A nanobody against a Bacteroidaceae MBL fold metallo-hydrolase

This site on an MBL fold metallo-hydrolase from Bacteroidaceae poses a problem of mixed chemistry. Its loops and helices present methionines and aromatic rings alongside acidic side chains and exposed backbone. A binder has to cover the greasy surface without leaving buried polar groups short of partners. The structures and outcomes described here are all computed predictions, not measurements.

Target sequence: MKIKKFEFNMFPVNCYVLSDETKEAVIIDAGCFYEEEKQALKRYIDSNNLTVKHLLNTHLHLDHIFGNPFLLQEYGLKAEANQADEFWLEQAPAQSRMFGFQLPEAPVPLGKYICDGDIITF

Starting nanobody sequence: EVQLVESGGGLVQPGGSLRLSCAASGRSISRYVMGWFRQAPGQEREFVALINSDGRKIDYSDSAKGRFTISRDNAKNTVYLQMNSLKPEDTGVYFCAAITSRDGFDFYWGQGTQVTVSS

The two are predicted to dock like this:
């Protein structure tokens, strides 16, 4: 098991990429906001020939989800998170507009709900 | 909680300069992302500039870029906005904000200071 940690955006948020010998990987909290941060995450995935199986969010606050649209576009990933946090996605457009960010009117929907104690294998 | 008081606004001619100050009390700003926002009459409050807690990351709105400079002095618990080449469209109330991201965005706002750019 290899763990790569990134520190993204101005708040900041820790993003983790977990991988093993199979080259399968999990991304946790893709907070990449700046273009160089998005490219750094992409370069790590691509240069290590990783296949990302899951994108997980521990929180769905705006600063933890900045990179989710990028990962959907680049790798077809949809985030998986606790259903109790889904309401934050509805608030993300208003918060983004206040900061002058351009996000879609509709947030990127979750691909799957997860619960405390769930086991994720890859 | 953190309390913010802006100062330095006033009446200035187009092309002029102003320096806004935001004095914080109650808490140190060293852990906050700090920002300047502005609001013209009848408009929504809009982003002007953000600066992260140690000052290493700075963002400007398109209208501010190249003309305005945000800075912070954590030892003095103060944030500044140097505004140059002012235009009539810069007229509005300028608000300082302290922003935390622990459980979403919590904003702590100052009362604002009026900036008027007119001949």
């Amino acid at each position: 098991m290899k763990i790569k940690k990134f520190e993204f955006n101005m708040f900041p948020v820790n993003c983790y990429v977990l991988s093993d010998e199979t080259k399968e990987a999990v991304i946790i909290d893709a907070g990449c906001f700046y273009e160089e941060e998005k490219q750094a995450l992409k370069r790590y995935i691509d240069s290590n020939n990783l296949t990302v199986k899951h994108l997980l969010n521990t929180h769905l606050h705006l600063d933890h989800i900045f990179g989710n649209p990028f990962l959907l576009q680049e790798y077809g990933l949809k985030a998986e998170a606790n259903q109790a946090d889904e309401f934050w996605l509805e608030q993300a457009p208003a918060q983004s507009r206040m900061f002058g960010f351009q996000l879609p009117e509709a947030p990127v929907p979750l691909g799957k709900y997860i619960c405390d104690g769930d086991i994720i294998t890859f | 909680e953190v309390q913010l008081v802006e100062s330095g606004g006033g009446l200035v001619q187009p092309g002029g300069s102003l320096r806004l100050s935001c004095a914080a009390s109650g808490r140190s700003i060293s852990r906050y992302v700090m920002g300047w926002f502005r609001q013209a009459p009848g408009q929504e409050r809009e982003f002007v500039a953000l600066i992260n807690s140690d000052g290493r990351k700075i963002d400007y709105s398109d209208s501010a870029k190249g003309r305005f400079t945000i800075s912070r002095d954590n030892a003095k618990n103060t944030v500044y906005l140097q505004m140059n080449s002012l235009k009539p469209e810069d007229t509005g109330v300028y608000f300082c904000a302290a922003i935390t991201s622990r459980d979403g965005f919590d904003f702590y706002w100052g009362q604002g200071t009026q900036v008027t750019v007119s001949s």

Numbering is sequential along each chain and follows no antibody scheme. At the start, the binder's CDR1 and CDR2 meet target Met10, with CDR2 also reaching target Tyr34 and Glu37. CDR3 lies against target Phe11, Asp63, Met98 and Phe99, and framework aromatics help cover the last two.

1. The mutant N52P/S101V alters CDR2 Asn52, which rests against target Met10, and CDR3 Ser101, which touches target Phe11 and hydrogen-bonds to target Asp63. Predicted engagement of the target wanes sharply relative to the start, and no reliable pose emerges. Valine cannot make the serine's hydrogen bond, and proline may distort CDR2, so either could be responsible.

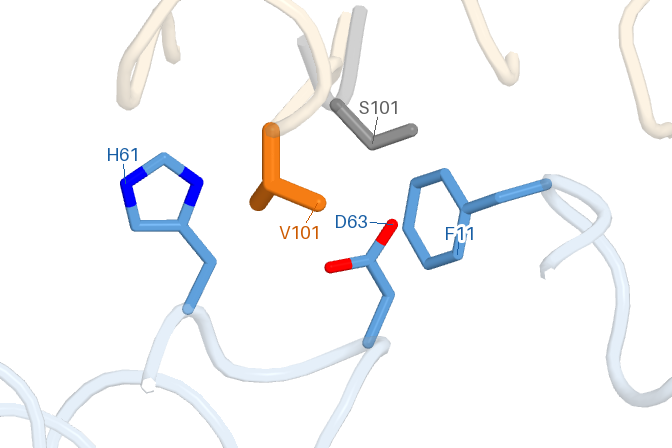
Binder substitution S101V near target Phe11, His61 and Asp63, with the old side chain gray, the new one orange and target residues blue. Dashes in these pictures mark polar contacts in a single prediction; the discussion ignores those that don't recur across predictions.

2. In CDR2, Leu50 lies against target Met10 and Phe99, while CDR3 Phe105 meets target Phe11, Leu62, Asp63, Gln95 and Phe99. A change is made to the binder: L50R/F105Y. The predicted outcome for binding is an improvement, and both substitutions are carried forward. Arg50 hydrogen-bonds to the backbone of target Phe99 and leans on target Phe101. Tyr105 touches target His61 and Leu62 and bonds to the side chain and backbone of target Asp63. These gains plausibly outweigh the loss of binder Phe47's contact with target Phe99 and binder Lys57's bond to the target Asn9 backbone.

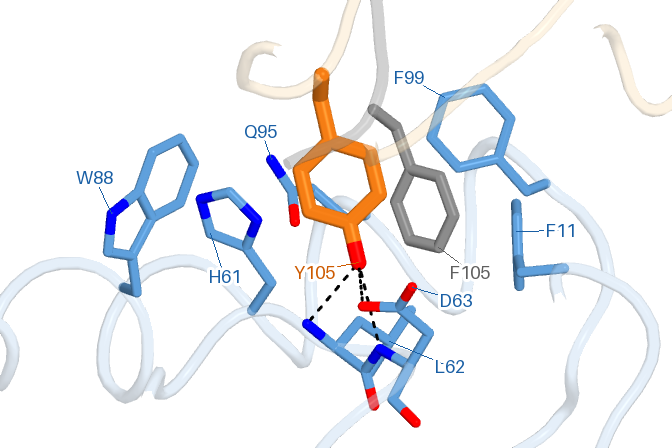
F105Y among target Phe11, His61, Leu62, Asp63 and Phe99.

3. S101E/Y105N removes the hydroxyls of binder Ser101 and Tyr105, both hydrogen-bond partners of target Asp63. It seems that the pair, placed in the best design so far, is unfavorable to modelled binding. Glu101 finds no lasting partner and Asn105 touches only target Phe99, although binder Arg50 gains target Met10. The lost bonds probably matter, and glutamate may be repelled by the aspartate.

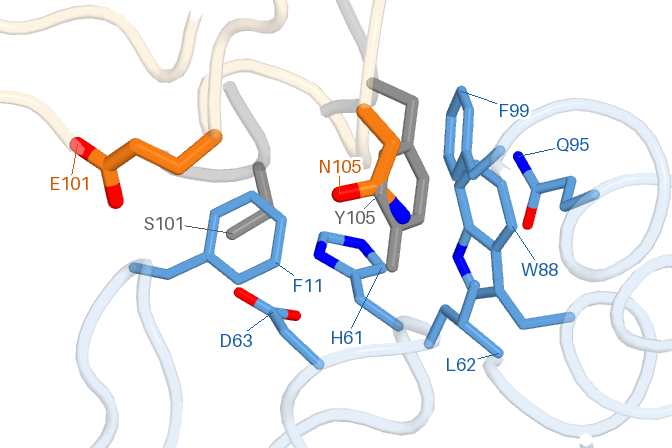
Y105N and S101E near target His61, Leu62, Asp63 and Phe99.

4. R50V/I99V shortens binder Arg50, which bonds to the target Phe99 backbone, and CDR3 Ile99, which sits against target Phe11 and Phe99. Our model suggests that this greatly hinders recognition of the target. The nanobody cannot be placed with confidence, perhaps because valine offers no side-chain donor at position 50 and less reach at 99.

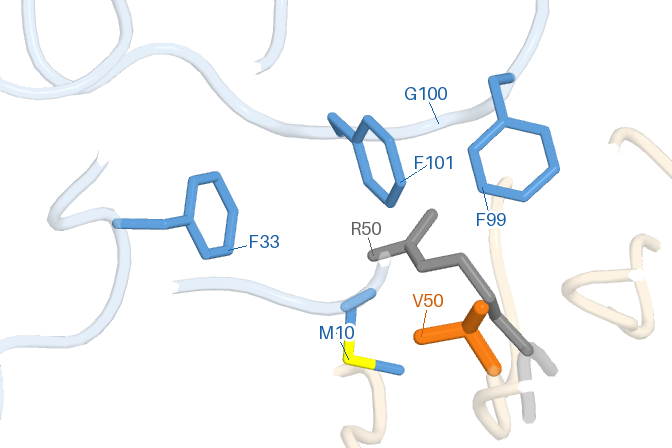
R50V near target Met10, Phe99, Gly100 and Phe101.

5. D59A/G104N replaces CDR2 Asp59, which touches and hydrogen-bonds to target Tyr34, and CDR3 Gly104, which grazes target His61. This mutant is predicted to bind far less avidly than the best design so far. It has no dependable pose. Alanine cannot keep the bond to tyrosine, and asparagine may disturb a loop shape that glycine permits.

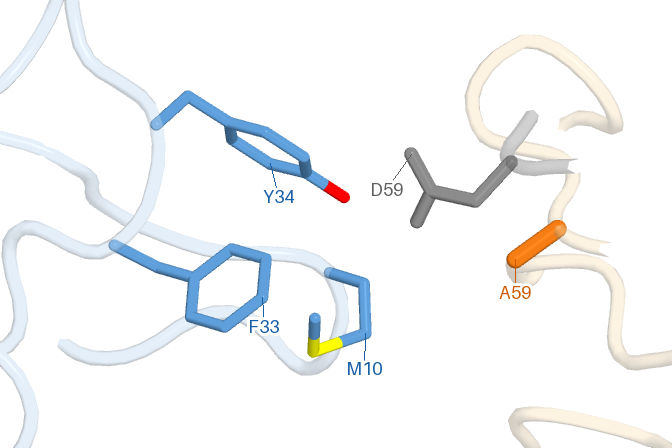
D59A beside target Met10, Phe33 and Tyr34.

6. Y105F/F107W takes the hydroxyl from binder Tyr105, the partner of target Asp63, and enlarges CDR3 Phe107, which covers target Met98 and Phe99. The double substitution enhances computed affinity and becomes the best design so far. Phe105 nestles among target Phe11, Leu62, Trp88 and Phe99, while Trp107 keeps its predecessor's partners. Binder Lys57 picks up target Asn9, and framework Trp109 picks up target Phe99. Fuller hydrophobic burial may repay the lost hydrogen bonds, though neither substitution can be credited alone.

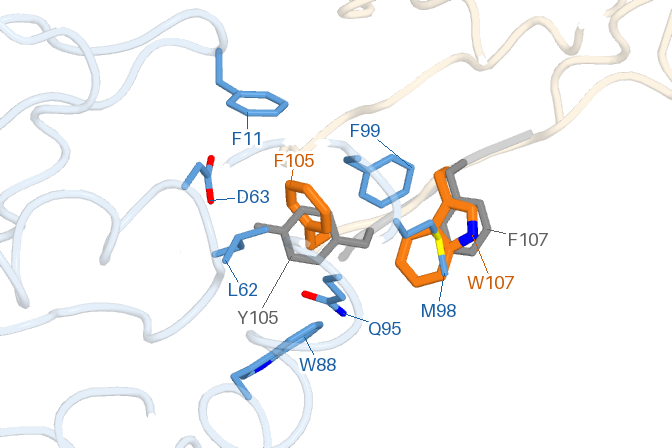
Y105F and F107W with target Phe11, Leu62, Trp88, Met98 and Phe99.

7. N52W/F105N changes binder Asn52, next to target Met10, and binder Phe105, set among target Phe11, Leu62, Trp88 and Phe99. Modelled engagement of the target falls steeply, leaving no trustworthy pose. Asparagine is probably a poor match for that hydrophobic patch, as mutant 3 also suggests, and tryptophan may crowd the methionine.

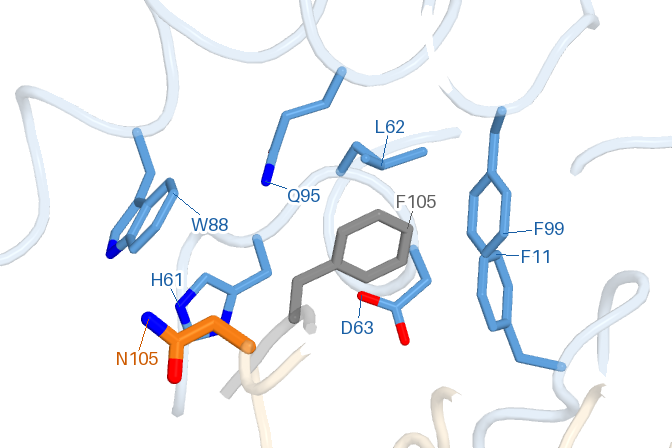
F105N among target Phe11, Leu62, Trp88 and Phe99.

8. Binder Arg50 contacts target Phe99 and Phe101, and binder Ile99 contacts target Phe11 and Phe99. Both become aromatic in R50F/I99W. The predicted outcome for binding is a severe decline. No convincing complex forms, which may mean that these positions lack room for such rings despite their aromatic neighbors. Phenylalanine also cannot supply arginine's hydrogen bond.

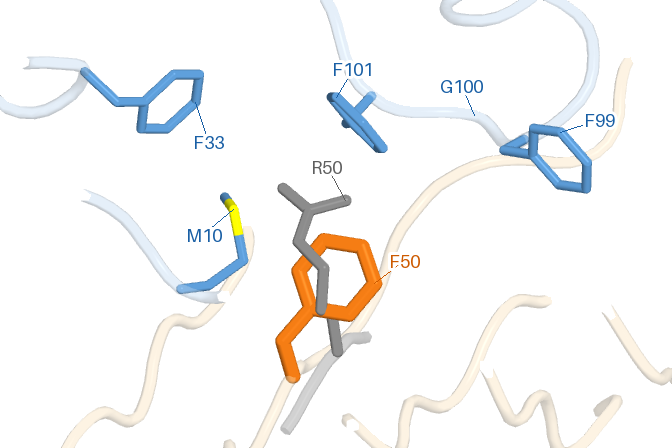
R50F near target Met10, Phe99, Gly100 and Phe101.

9. D59N/I99P neutralizes binder Asp59, bonded to target Tyr34, and puts proline where binder Ile99 meets target Phe11 and Phe99. The combination seems strongly unfavorable to computed binding. The pose shifts: Asn59 has no stable contact, and Pro99 keeps only target Phe11. Binder Ser101 loses target Asp63, and binder Lys57 trades target Asn9 and Met10 for a salt bridge to target Glu36. New contacts from binder Phe47 to target Phe99 and binder Arg50 to the target Gly100 backbone apparently fail to compensate.

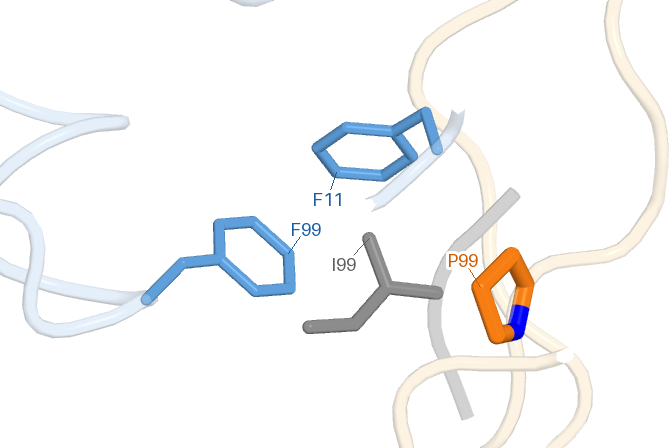
I99P beside target Phe11 and Phe99.

10. R50S/D59Y shrinks binder Arg50, which reaches the target Phe99 backbone, and enlarges binder Asp59, next to target Tyr34. Our model suggests that this badly hinders recognition, and the binding mode is left uncertain. Serine is probably too short to reach that backbone, while tyrosine may not fit the aspartate's space.

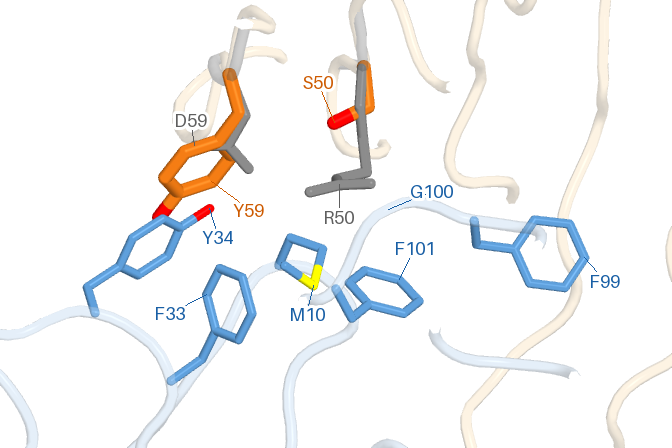
D59Y and R50S, laid onto the earlier design's pose, near target Tyr34, Phe99 and Phe101.

11. R50K/D59E preserves both charges where binder Arg50 bonds to target Phe99 and binder Asp59 to target Tyr34. The mutant is expected to bind much less avidly than the best design so far. Lys50 bonds instead to the target Gly100 backbone and touches target Met10 and Phe101. Glu59 retains the bond to target Tyr34 but packs against target Met10, and binder Trp109 loses target Phe99. Geometry may matter beyond charge, although these modest rearrangements do not readily explain so large a drop.

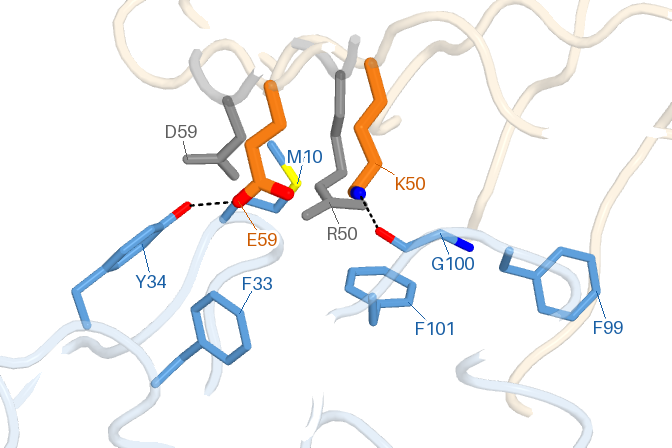
R50K and D59E with target Met10, Tyr34, Phe99, Gly100 and Phe101.

12. R50P/F105W replaces binder Arg50, against target Phe99 and Phe101, and binder Phe105, in the patch around target Leu62 and Trp88. The double substitution greatly reduces predicted affinity, and no credible pose is found. Proline removes the hydrogen-bonding side chain and may deform the strand, while tryptophan could be too bulky for the patch.

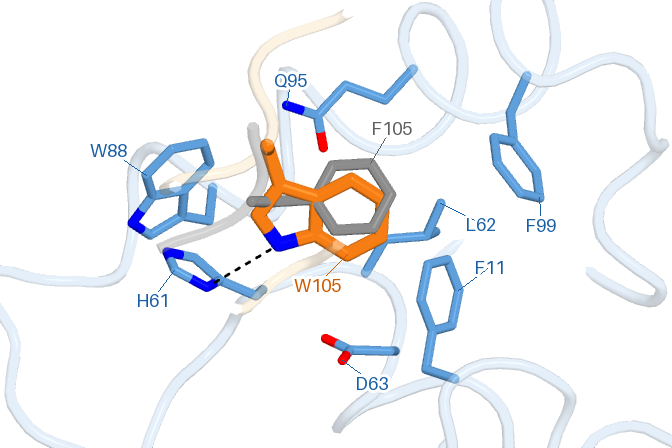
F105W among target Phe11, Leu62, Trp88 and Phe99.

13. K57F/D59S alters CDR2 Lys57, which lies along target Asn9, Met10 and Tyr34, and binder Asp59, bonded to that same tyrosine. Computed engagement of the target weakens drastically. There is no reliable structure to inspect, but removing both charged side chains may undo the fit of CDR2 around target Tyr34.

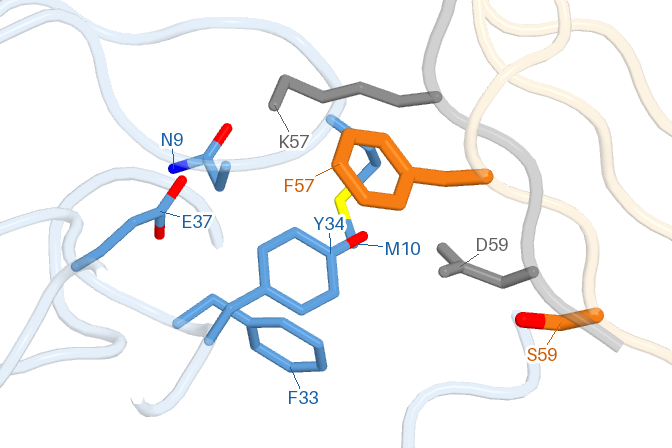
K57F and D59S near target Asn9, Met10, Tyr34 and Glu37.

14. Binder Asp59 holds target Tyr34, and binder Ile99 touches target Phe11 and Phe99. Both are lengthened in D59E/I99M. The modelled outcome for binding is a decline. Glu59 keeps its hydrogen bond and adds target Met10, but Met99 contacts only target Phe99. Binder Lys57 also loses target Asn9, and binder Phe105 loses target Leu62, so the longer side chains may loosen the surrounding fit.

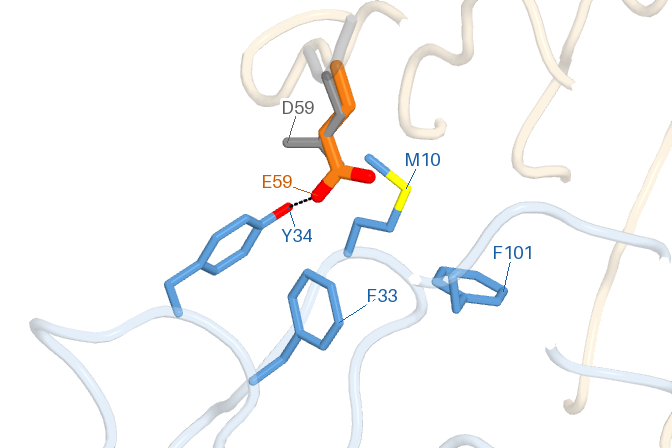
D59E beside target Met10, Phe33, Tyr34 and Phe101.

15. G104L/F105I puts aliphatic side chains at binder Gly104, which skims target His61, and binder Phe105, which meets target Phe11, Leu62, Trp88 and Phe99. In the best design so far, this seems unfavorable to predicted binding. Neither new residue holds a contact, and binder Trp109 loses target Met98. Hydrophobicity alone appears insufficient here, where a ring's reach and flat face may count.

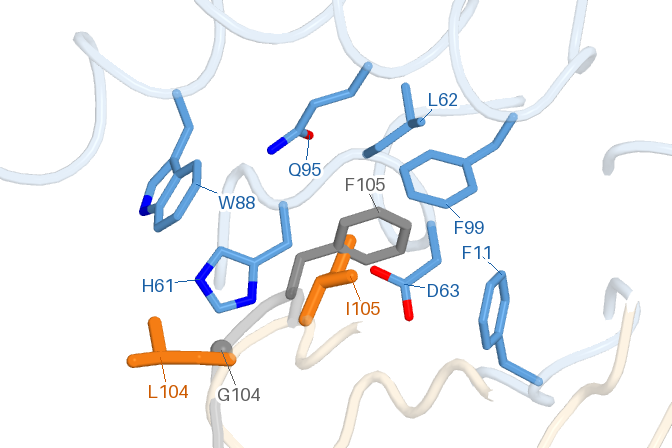
F105I and G104L near target Phe11, His61, Leu62, Trp88 and Phe99.

16. R50E/G104S reverses the charge of binder Arg50, bonded to the target Phe99 backbone, and adds a small side chain at binder Gly104, close to target His61. Our model suggests that the pair severely hinders recognition, with no well-defined complex. Glutamate cannot donate a hydrogen bond to a backbone carbonyl, which is a plausible cause, though serine may contribute.

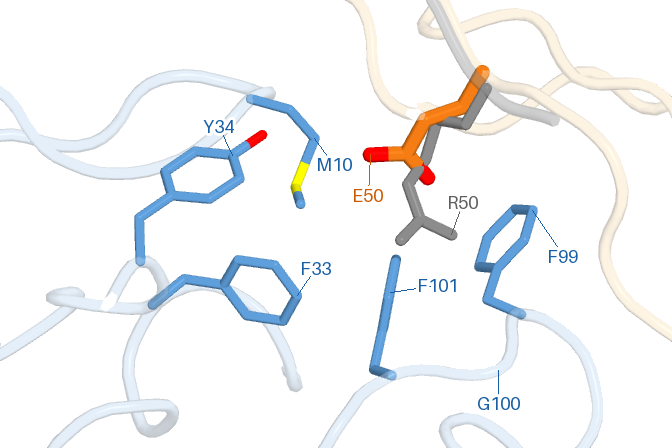
R50E near target Met10, Phe99, Gly100 and Phe101.

17. S101P/R102L changes binder Ser101, bonded to target Asp63, and its CDR3 neighbor Arg102, which has no persistent target contact. The mutant is predicted to bind less avidly than the best design so far. Pro101 touches target Phe11, and Leu102 remains unengaged. The new packing probably does not repay the lost hydrogen bond, and proline may also constrain the loop.

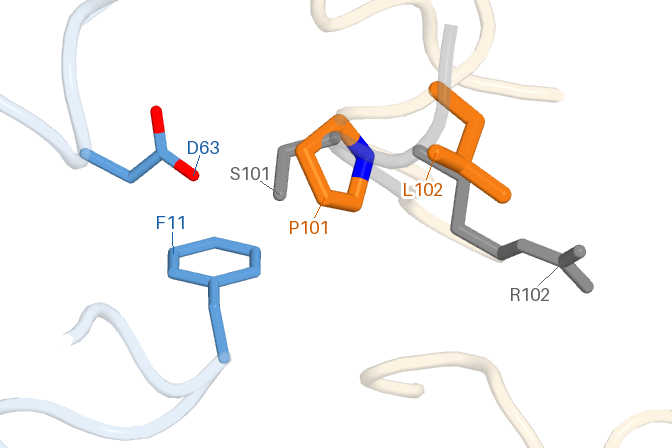
S101P and R102L with target Phe11 and Asp63.

18. I99Y/G104A enlarges binder Ile99, against target Phe11 and Phe99, and binder Gly104, at the edge of target His61. The double substitution reduces computed affinity. Tyr99 retains only target Phe11, and Ala104 still just brushes the histidine. Binder Phe105 loses target Trp88, while binder Trp107 and Trp109 lose target Met98, suggesting that added bulk displaces the neighboring aromatics.

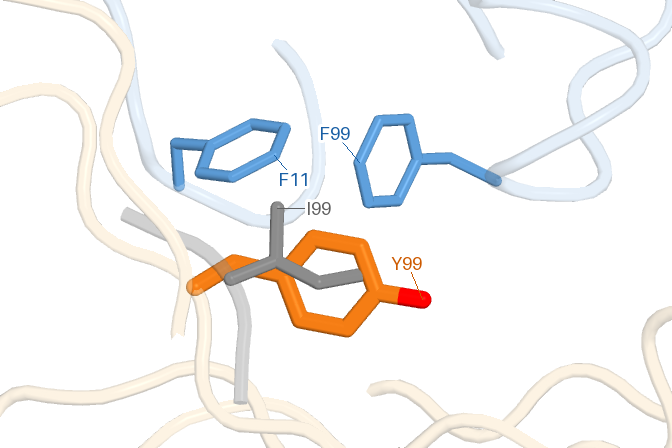
I99Y beside target Phe11 and Phe99.

The best design overall is mutant 6. It differs from the start by L50R/F107W, since position 105 returns to phenylalanine. It is predicted to bind far better than the starting nanobody, with moderate confidence in the modelled interface.

Final nanobody sequence: EVQLVESGGGLVQPGGSLRLSCAASGRSISRYVMGWFRQAPGQEREFVARINSDGRKIDYSDSAKGRFTISRDNAKNTVYLQMNSLKPEDTGVYFCAAITSRDGFDWYWGQGTQVTVSS

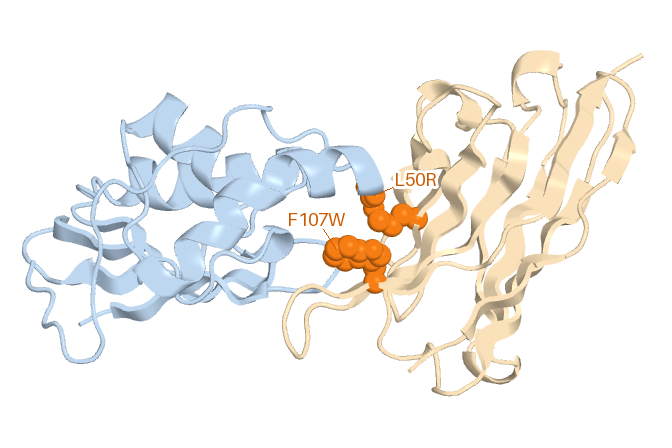
The whole final complex, with the target pale blue, the binder pale orange and side chains that differ from the start as orange spheres.

For this target, the predictions favor a hydrophobic center bordered by well-placed hydrogen bonds. The center uses binder Ile99, a medium-sized branched side chain, against target Phe11 and Phe99, and a six-membered ring at binder position 105, where phenylalanine reaches target Leu62 and Trp88 and tyrosine offers an alternative fit to target Asp63. The broad rings of binder Trp107 and Trp109 cover target Met98 and Phe99. At the border, the favored donors and acceptors are binder Arg50 for the target Phe99 backbone, binder Asp59 for target Tyr34 and binder Ser101 for target Asp63. Binder Val33, Asn52 and Lys57 cover target Met10.

Because every mutant carries paired substitutions, preferences at single positions remain inferences. With that caution, the predictions argue against replacing binder Arg50 or Asp59, even with the same charge, and against reshaping Ile99, removing the Ser101 hydroxyl, adding a side chain at Gly104, or exchanging the ring at 105 for a small polar, aliphatic or larger aromatic group.